Researcher: The surface this antibody Fv covers is mostly beta strand, with a stretch of loop, on an FxLYD domain-containing protein from Xylella fastidiosa.

The target is: MGIYEIDFRSISFHGFSTVASAQQNELVRVENLSTVESTTPQVPDITGNVINIANKKLRHVTVEFNLYDEQNNLVGNAIDVVTNLEPNGKWKFKATTTTPYQRFKLTNVEAYLE

The starting design is: VH: EVKLQESGPGLVAPSQSLSITCTVSGFSLINKFVNWVRQPPGKGLEWLGMILPKDFTEYNSALKSRLSISKDNSKSQVFLKMNSLQTDDTARYYCARRGSGILPGALDYWGQGTSVTVSS VL: DIELTQSPASLAVSLGQRATISCRASKSIRGIYKRYLFWYQQKPGQPPKLLIYLVSNRASGVPDRFWGSGSGTDFTLNIHPVEEEDAATYYCQHYEDFRWTFGAGTKLEIK

The two are predicted to dock like this:
Amino acid sequence: MGIYEIDFRSISFHGFSTVASAQQNELVRVENLSTVESTTPQVPDITGNVINIANKKLRHVTVEFNLYDEQNNLVGNAIDVVTNLEPNGKWKFKATTTTPYQRFKLTNVEAYLE
Amino acid sequence: EVKLQESGPGLVAPSQSLSITCTVSGFSLINKFVNWVRQPPGKGLEWLGMILPKDFTEYNSALKSRLSISKDNSKSQVFLKMNSLQTDDTARYYCARRGSGILPGALDYWGQGTSVTVSS
Amino acid sequence: DIELTQSPASLAVSLGQRATISCRASKSIRGIYKRYLFWYQQKPGQPPKLLIYLVSNRASGVPDRFWGSGSGTDFTLNIHPVEEEDAATYYCQHYEDFRWTFGAGTKLEIK
């Protein structure tokens, strides 16, 4: 109920998989999912924003992604974490991985109130 | 194959410190969460704390002042330190991995545990 | 913090019969965590093993005779038919806010 699964069927392709929808959580909003080139290894990082909509400080916020190859096999994960996200604060995350992938899916967003 | 294995001192005197190592294989610690759970003889499970990516930690609030969890990603090791041991800290100590994907909130792989006795 | 109360503390069940184990949360659980209820089986001398995740889903390799159900604050683990190898202690667990809370356990014996 508080965690949305992003539908790969709605992904717009611009070289790497992107996600068309944000996951909703009662404490945060996830926006602007994209990828950016990484220099070493040559595996794109997953980027986006998390906005604290809870009016209280969040002690931890995590984002987790499943990574898939061309055959839709699960090949790994990408994760980023931040602490002490202020009320109405915005976190620009960069979830990194060394595992080559073709598609990604936001599978978990967690936020912990102080 | 995912494996976790604990290694600890066995016997520790009261008021001393406990150090336990969890060695993992079949996955990387960089982007996984590892938890510590203990079980006194004949009793239930008690969550102690966890270490997150980027070395952030959370602890059981009742034990927080005595606990320290750290890791070395390159050695595939997670460390538990507990200070000021007393006899009621006698337990089997486990490390366990947090589930990913559809299993957030589960502990999907457990070590065999290591027995720690606190006695003079 | 949320406390989990398991009942009964122990039970003895004949081979082939049904075992029912209850887990009740002490407080209202926040909406997104209402299905974050898990069951573990622990046989003597072994670590706990994940049995049921998210209330009712069997973990890999768990036979159909195990099933979980429940909603709100009241959850159950059922075993039918009970077999010899099911003699174990069963724990429920809730996850919320980066914390793991376990019930005190229910010991199942085969009589």
């Amino acid at each position: 109920m508080g965690i949305y699964e992003i539908d790969f069927r709605s992904i717009s392709f611009h070289g790497f998989s992107t996600v068309a929808s944000a996951q909703q959580n009662e404490l945060v909003r996830v926006e602007n999912l994209s990828t950016v080139e990484s220099t070493t290894p040559q595996v794109p990082d997953i980027t986006g924003n998390v906005i604290n909509i809870a009016n209280k400080k969040l002690r931890h916020v995590t984002v987790e992604f499943n990574l898939y190859d061309e055959q839709n096999n699960l090949v790994g994960n990408a994760i980023d974490v931040v602490t002490n996200l202020e009320p109405n604060g915005k976190w620009k995350f960069k979830a990194t991985t060394t595992t080559p992938y073709q598609r990604f899916k936001l599978t978990n967003v967690e936020a912990y109130l102080e | 194959e995912v494996k976790l294995q604990e290694s600890g001192p066995g016997l520790v005197a009261p008021s001393q410190s406990l150090s336990i190592t969890c060695t993992v294989s079949g996955f990387s610690l960089i982007n996984k969460f590892v938890n510590w759970v203990r079980q006194p003889p004949g009793k239930g499970l008690e969550w102690l704390g966890m270490i997150l990516p980027k070395d952030f930690t959370e602890y059981n609030s009742a034990l927080k002042s005595r606990l320290s969890i750290s890791k070395d990603n390159s050695k595939s090791q997670v460390f538990l330190k507990m200070n000021s041991l007393q006899t009621d800290d006698t337990a089997r100590y486990y490390c366990a991995r947090r589930g990913s994907g559809i299993l957030p909130g589960a502990l999907d792989y457990w070590g065999q545990g290591t027995s720690v006795t606190v006695s003079s | 913090d949320i406390e989990l109360t398991q009942s009964p503390a122990s039970l003895a069940v004949s081979l082939g019969q049904r075992a029912t184990i209850s887990c009740r949360a002490s407080k209202s659980i926040r909406g997104i965590y209402k299905r974050y209820l898990f069951w573990y089986q622990q046989k003597p001398g072994q670590p706990p093993k994940l049995l049921i995740y998210l209330v009712s889903n069997r973990a890999s390799g768990v036979p159909d005779r195990f099933w979980g159900s429940g909603s709100g604050t009241d959850f159950t683990l059922n075993i039918h038919p009970v077999e010899e190898e099911d003699a174990a202690t069963y724990y429920c667990q809730h996850y919320e806010d980066f914390r793991w809370t376990f019930g005190a356990g229910t010991k199942l014996e085969i009589k």

Modeller: That surface mixes charged, polar and hydrophobic side chains. Every structure and binding outcome here comes from computation, not experiment. H: and L: mark the binder's heavy and light chains, and unprefixed residues belong to the target. Numbering is sequential along each chain, with no antibody scheme.

Researcher: How does binding shift, if at all, with H:Asn31Ser?

Modeller: It is predicted to shift sharply downward. In CDR-H1, H:Asn31 hydrogen-bonds to the backbone of Asn77 and rests against Ile79. The serine design has no reliable placement on the target, so its contacts are unknown. Serine may be too small to supply the same packing. The starting sequence remains the working design.

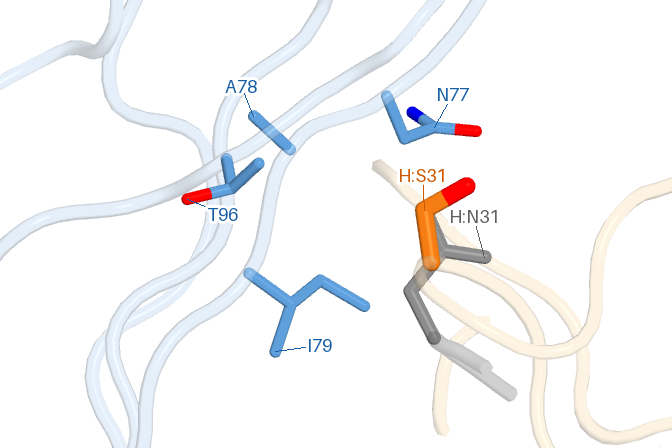
H:Asn31Ser, with the old side chain in gray, the new one in orange, and target residues Asn77, Ala78, Ile79 and Thr96 in blue. Here and below, any dashes link polar atoms that lie close in one sampled model; some don't hold up in repeat predictions, and the text doesn't count them.

Researcher: Does H:Lys32Tyr weaken the interaction?

Modeller: No, the modelled interaction tightens. This CDR-H1 lysine hydrogen-bonds to Asn77, whereas tyrosine lies against it. The binder shifts, and H:Asn31 gains hydrogen bonds with Asn77 and the Thr96 backbone while leaving Ile79. H:Leu52 meets Val81 as H:Pro53 and H:Lys54 lose it. A broad ring may suit Asn77 better than a flexible charged chain, though the rearrangement could also contribute. H:Tyr32 enters the working design.

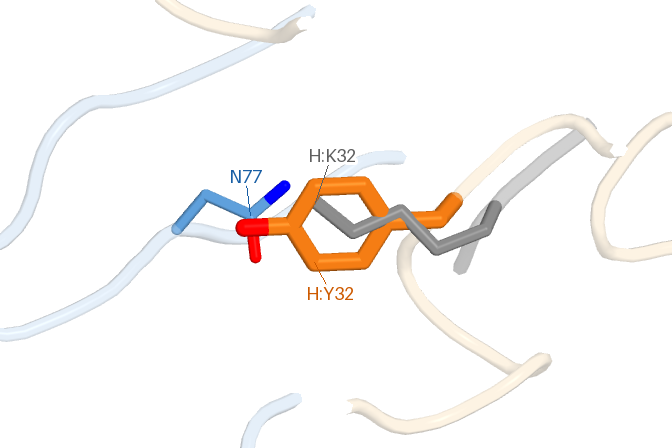
H:Lys32Tyr beside target residue Asn77.

Researcher: I'm thinking about H:Gly99Ser with L:Glu96Asp. Worth it?

Modeller: Not for binding; little change is expected. Neither glycine nor serine holds a steady contact at this CDR-H3 position. In CDR-L3, the glutamate has no lasting contact and the aspartate only grazes Tyr112. A shifted pose brings H:Pro104 against Asn108 and gives L:Asp97 a salt bridge to Arg59, without evident net benefit. Neither replacement is kept.

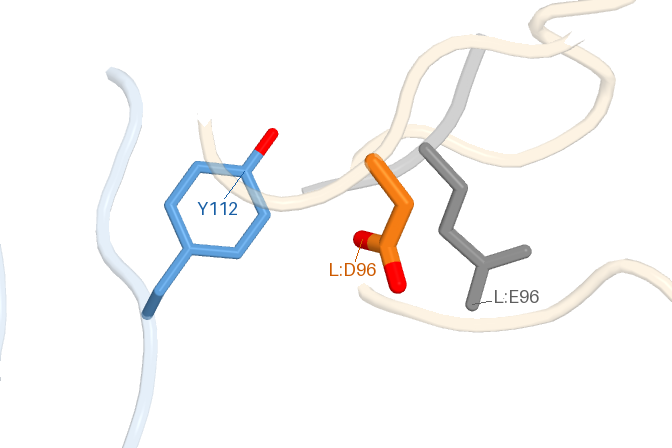
L:Glu96Asp with target residue Tyr112.

Researcher: Say whether H:Pro104Tyr with L:Tyr36Met raises binding.

Modeller: It doesn't; predicted binding is about flat. The CDR-H3 proline has no steady contact in the working design, while tyrosine reaches Asn108 and Glu110. In CDR-L1, methionine loses the faint touch of L:Tyr36 on Asn108. The binder also moves, returning H:Pro53 to Val81. The effects may cancel or each be small, and the working design stands.

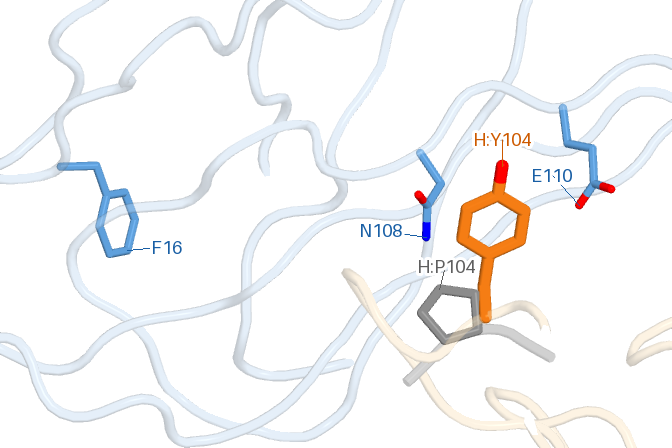
H:Pro104Tyr with target residues Phe16, Asn108 and Glu110.

Researcher: Which way does binding move, if at all, with H:Asn31Tyr and L:Leu54Val?

Modeller: Far downward, in the prediction. H:Asn31 hydrogen-bonds with Asn77 and the Thr96 backbone, while L:Leu54, in CDR-L2, has no stable contact. The new design yields no trustworthy pose. I suspect the bulky ring fits poorly at a position already sensitive to serine, but the paired replacements prevent firm blame. Both are dropped.

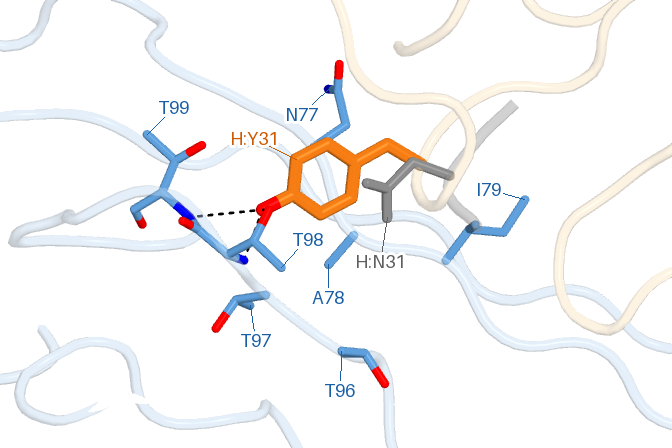
H:Asn31Tyr among target residues including Asn77, Ile79, Thr96 and Thr97.

Researcher: Do H:Asn31Thr and H:Leu52Phe weaken the interaction?

Modeller: No, the computed interaction is essentially unaffected. H:Thr31 gives up Thr96 but hydrogen-bonds to Asn77 and sits against it and Ile79. Its methyl group may provide packing that serine lacks, without tyrosine's bulk. In CDR-H2, phenylalanine keeps leucine's contact with Val81 and extends to His60 and Thr62. That could mask a cost from threonine. The working design retains H:Asn31 and H:Leu52.

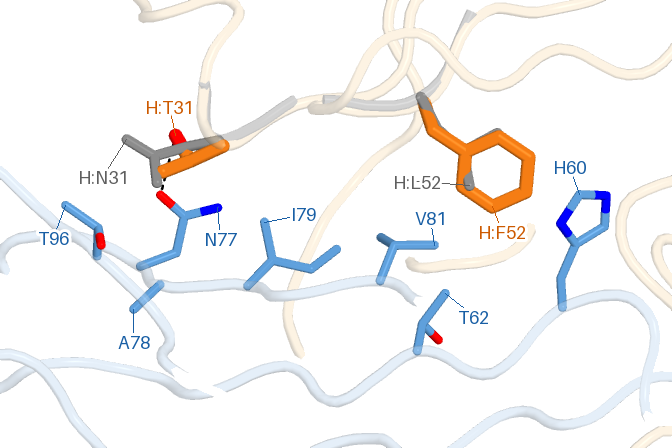
H:Asn31Thr and H:Leu52Phe with target residues including His60, Thr62, Asn77, Ile79 and Val81.

Researcher: Is L:Gly31Leu worth making?

Modeller: Not for binding, which is expected to stay about level. The pose shifts, but neither residue engages the target steadily from this CDR-L1 position. A hydrophobic side chain presumably adds little with no surface to bury against. The glycine stays.

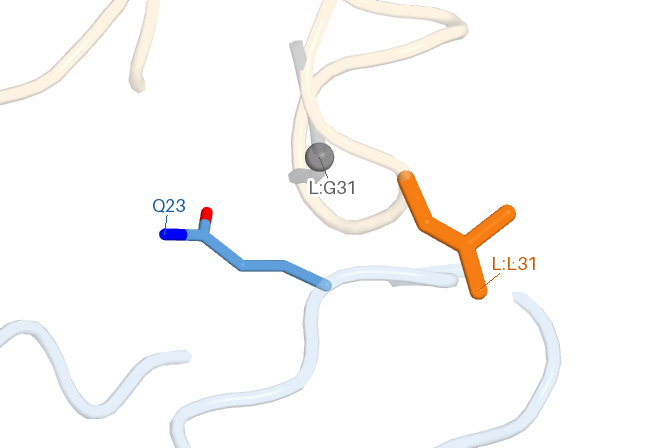
L:Gly31Leu with target residue Gln23.

Researcher: Tell me whether H:Ser28Phe with H:Pro53Thr raises binding.

Modeller: It does, according to the prediction. In CDR-H1, H:Phe28 brushes Thr98, where serine has no steady contact. In CDR-H2, proline's packing against Ile79 gives way to threonine's glancing contact with Ile79 and Val81. Such faint contacts don't explain the gain. Removing proline might relax the loop, but neither replacement can take the credit alone. Both join the working design.

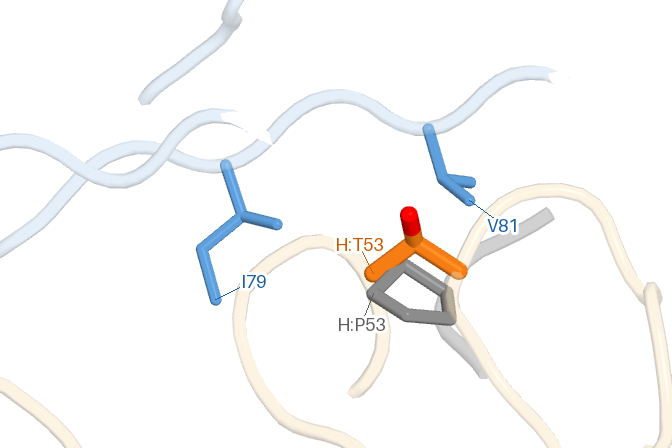
H:Pro53Thr with target residues Ile79 and Val81.

Researcher: Could you tell me how binding shifts, if at all, with H:Phe33Leu and H:Arg98Gly?

Modeller: Predicted binding shifts steeply downward. H:Phe33, in CDR-H1, lies against Thr62 and Ile79, and H:Arg98, in CDR-H3, forms salt bridges with Glu64 and Glu110. With both replaced, no dependable pose emerges. Glycine cannot pair with those acids and may loosen the loop, which is a plausible cause, although leucine's share is unresolved. Neither is carried forward.

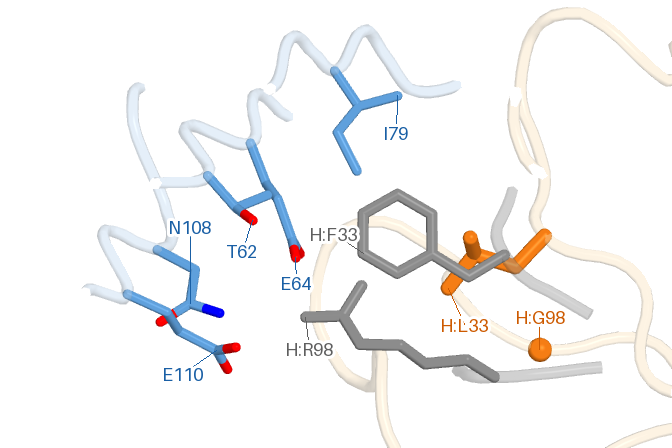
H:Arg98Gly and H:Phe33Leu with target residues Thr62, Glu64, Ile79, Asn108 and Glu110.

Researcher: Does H:Thr53Gln weaken the interaction?

Modeller: Yes, it weakens the modelled interaction. Threonine only skims Ile79 and Val81, while glutamine makes fuller contact with Val81. A long polar side chain may suit this hydrophobic patch less well than a compact one, even though it touches more firmly. H:Thr53 stays.

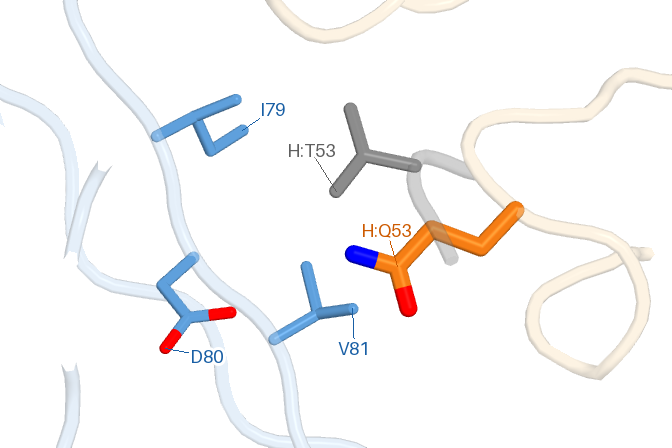
H:Thr53Gln with target residues Ile79, Asp80 and Val81.

Researcher: What about H:Phe33Thr with L:Asp97Ser? Worth it?

Modeller: Probably, yes. A gain in binding is predicted. H:Thr33 has no steady contact, giving up the ring's packing against Thr62 and Ile79. In CDR-L3, L:Ser97 rests on Tyr112, as the aspartate does. The binder shifts, H:Glu58 loses its hydrogen bond to His60, and L:Phe98 leaves His60 and Glu110. These losses don't account for the gain, and this design alone cannot separate the replacements. The working design takes both.

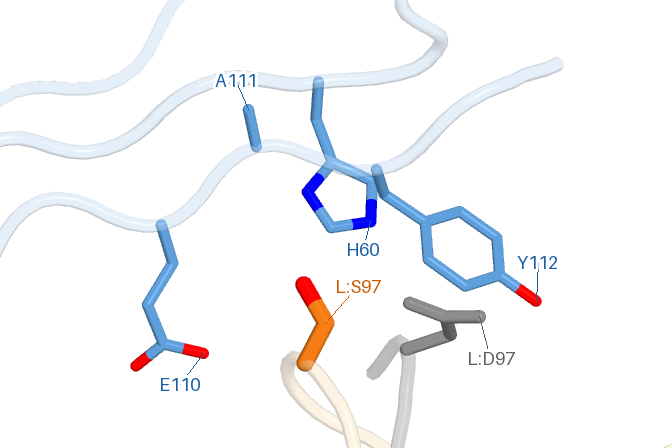
L:Asp97Ser with target residues His60, Glu110, Ala111 and Tyr112.

Researcher: Say whether the reversal, L:Ser97Asp, raises binding.

Modeller: It doesn't; it lowers predicted binding greatly. Yet aspartate keeps the Tyr112 contact and adds a salt bridge to Arg59 and a hydrogen bond to His60. Elsewhere, H:Thr53 meets Asp80, L:Tyr33 meets Tyr112, and L:Phe98 regains His60. The contacts alone would suggest the opposite outcome. Perhaps stripping water from the carboxylate costs more than they repay. Since only this position changes, serine is favored in its own right, at least alongside H:Thr33, and it stays.

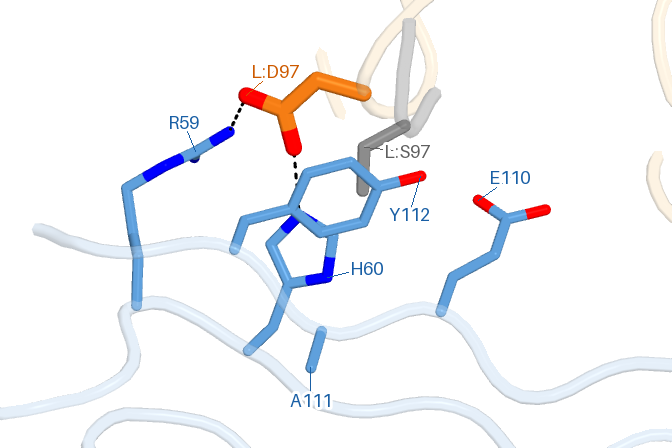
L:Ser97Asp with target residues including Arg59, His60 and Tyr112.

Researcher: Is there any shift in binding with H:Lys54Arg and L:Tyr95Phe?

Modeller: A large downward shift is computed. In CDR-H2, arginine preserves lysine's salt bridge to Asp80 and adds packing against Asp80 and Val81. In CDR-L3, L:Tyr95 hydrogen-bonds to Glu110 and presses against it, whereas phenylalanine hardly reaches it. The missing hydroxyl is the likelier cause, since a bare ring offers a carboxylate little, but arginine cannot be cleared. The working design is unchanged.

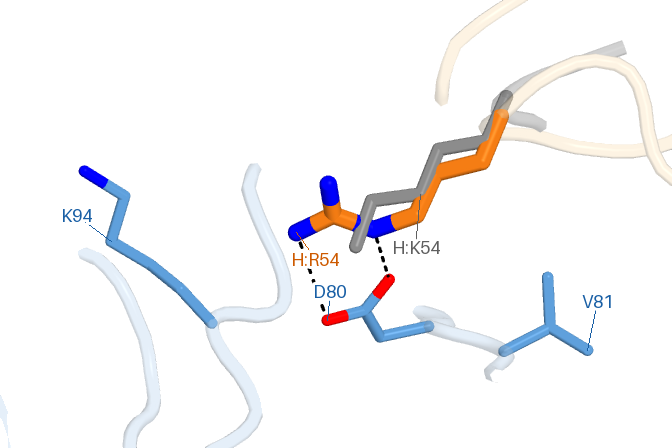
H:Lys54Arg with target residues Asp80, Val81 and Lys94.

Researcher: Does H:Gly99Ile weaken the interaction?

Modeller: Yes, the predicted interaction is much weaker. Glycine just grazes Glu64 in the working design, and isoleucine makes no lasting contact, a difference too small to explain the drop. Serine appears tolerated here in the earlier paired design, so I infer that a bulky, branched side chain may disturb CDR-H3 next to H:Arg98. Glycine is retained.

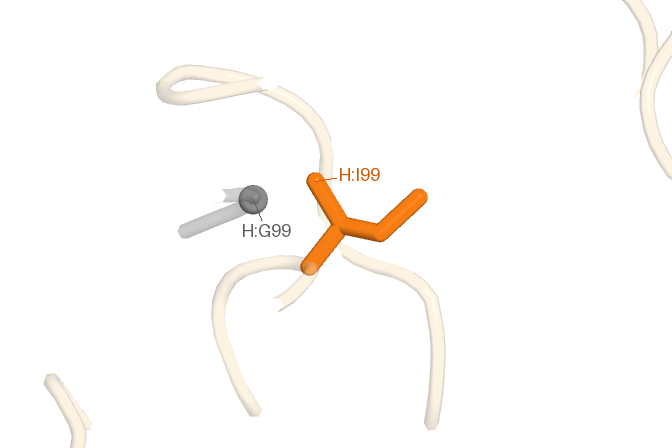
H:Gly99Ile, with no target residue near enough to be drawn.

Researcher: Would L:Tyr36Leu with L:Arg99Ile be worth it?

Modeller: Probably not; binding is predicted to fall a long way. Leucine loses tyrosine's light touch on Asn108. In CDR-L3, isoleucine removes a positive charge near Arg59 and finds no steady contact. The binder shifts, L:Ser97 hydrogen-bonds with His60 and Tyr112, and L:Phe98 meets His60. Those mostly attractive changes leave the fall unexplained. Either original residue might support the shape of the loops, and both stay.

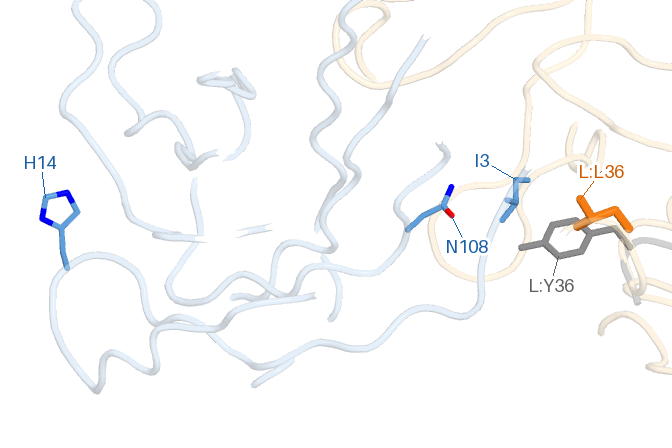
L:Tyr36Leu with target residues Ile3, His14 and Asn108.

Researcher: Which design comes out best overall?

Modeller: The working design carrying H:Ser28Phe, H:Lys32Tyr, H:Phe33Thr, H:Pro53Thr and L:Asp97Ser. Its predicted binding is far better than the start's, and its interface is modelled with confidence.

Its sequence is: VH: EVKLQESGPGLVAPSQSLSITCTVSGFFLINYTVNWVRQPPGKGLEWLGMILTKDFTEYNSALKSRLSISKDNSKSQVFLKMNSLQTDDTARYYCARRGSGILPGALDYWGQGTSVTVSS VL: DIELTQSPASLAVSLGQRATISCRASKSIRGIYKRYLFWYQQKPGQPPKLLIYLVSNRASGVPDRFWGSGSGTDFTLNIHPVEEEDAATYYCQHYESFRWTFGAGTKLEIK

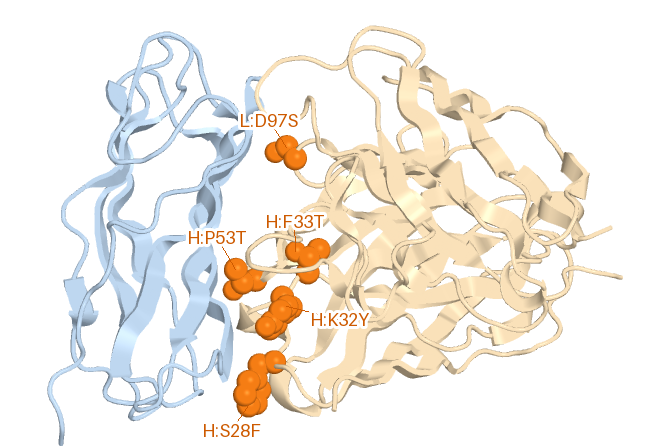
The whole final complex, with the target in pale blue, the binder in pale orange, and side chains that differ from the start as orange spheres.

Researcher: So what does this target want from a binder?

Modeller: Around Asn77 and Thr96, the predictions favor a compact hydrogen-bonding residue, H:Asn31, beside an aromatic one, H:Tyr32. The patch around Ile79 and Val81 takes hydrophobic side chains, H:Leu52 and H:Phe56, with the latter also covering His60 and Thr83.

The target's acids are met by positive charges and hydroxyl groups. H:Lys54 pairs with Asp80, H:Arg98 bridges Glu64 and Glu110, and L:Tyr33 and L:Tyr95 hydrogen-bond to Glu110. Against Tyr112, small neutral L:Ser97 is favored, while the ring of L:Phe98 covers Thr62.

The predictions argue against serine at H:31, glutamine at H:53, isoleucine at H:99 and, alongside H:Thr33, aspartate at L:97. Less certainly, because the evidence comes from paired replacements, they discourage a large ring at H:31, removing the charge of H:Arg98 or the hydroxyl of L:Tyr95, and making L:Tyr36 and L:Arg99 aliphatic together. They favor keeping the acids partnered and those sensitive loop positions compact over simply adding contacts.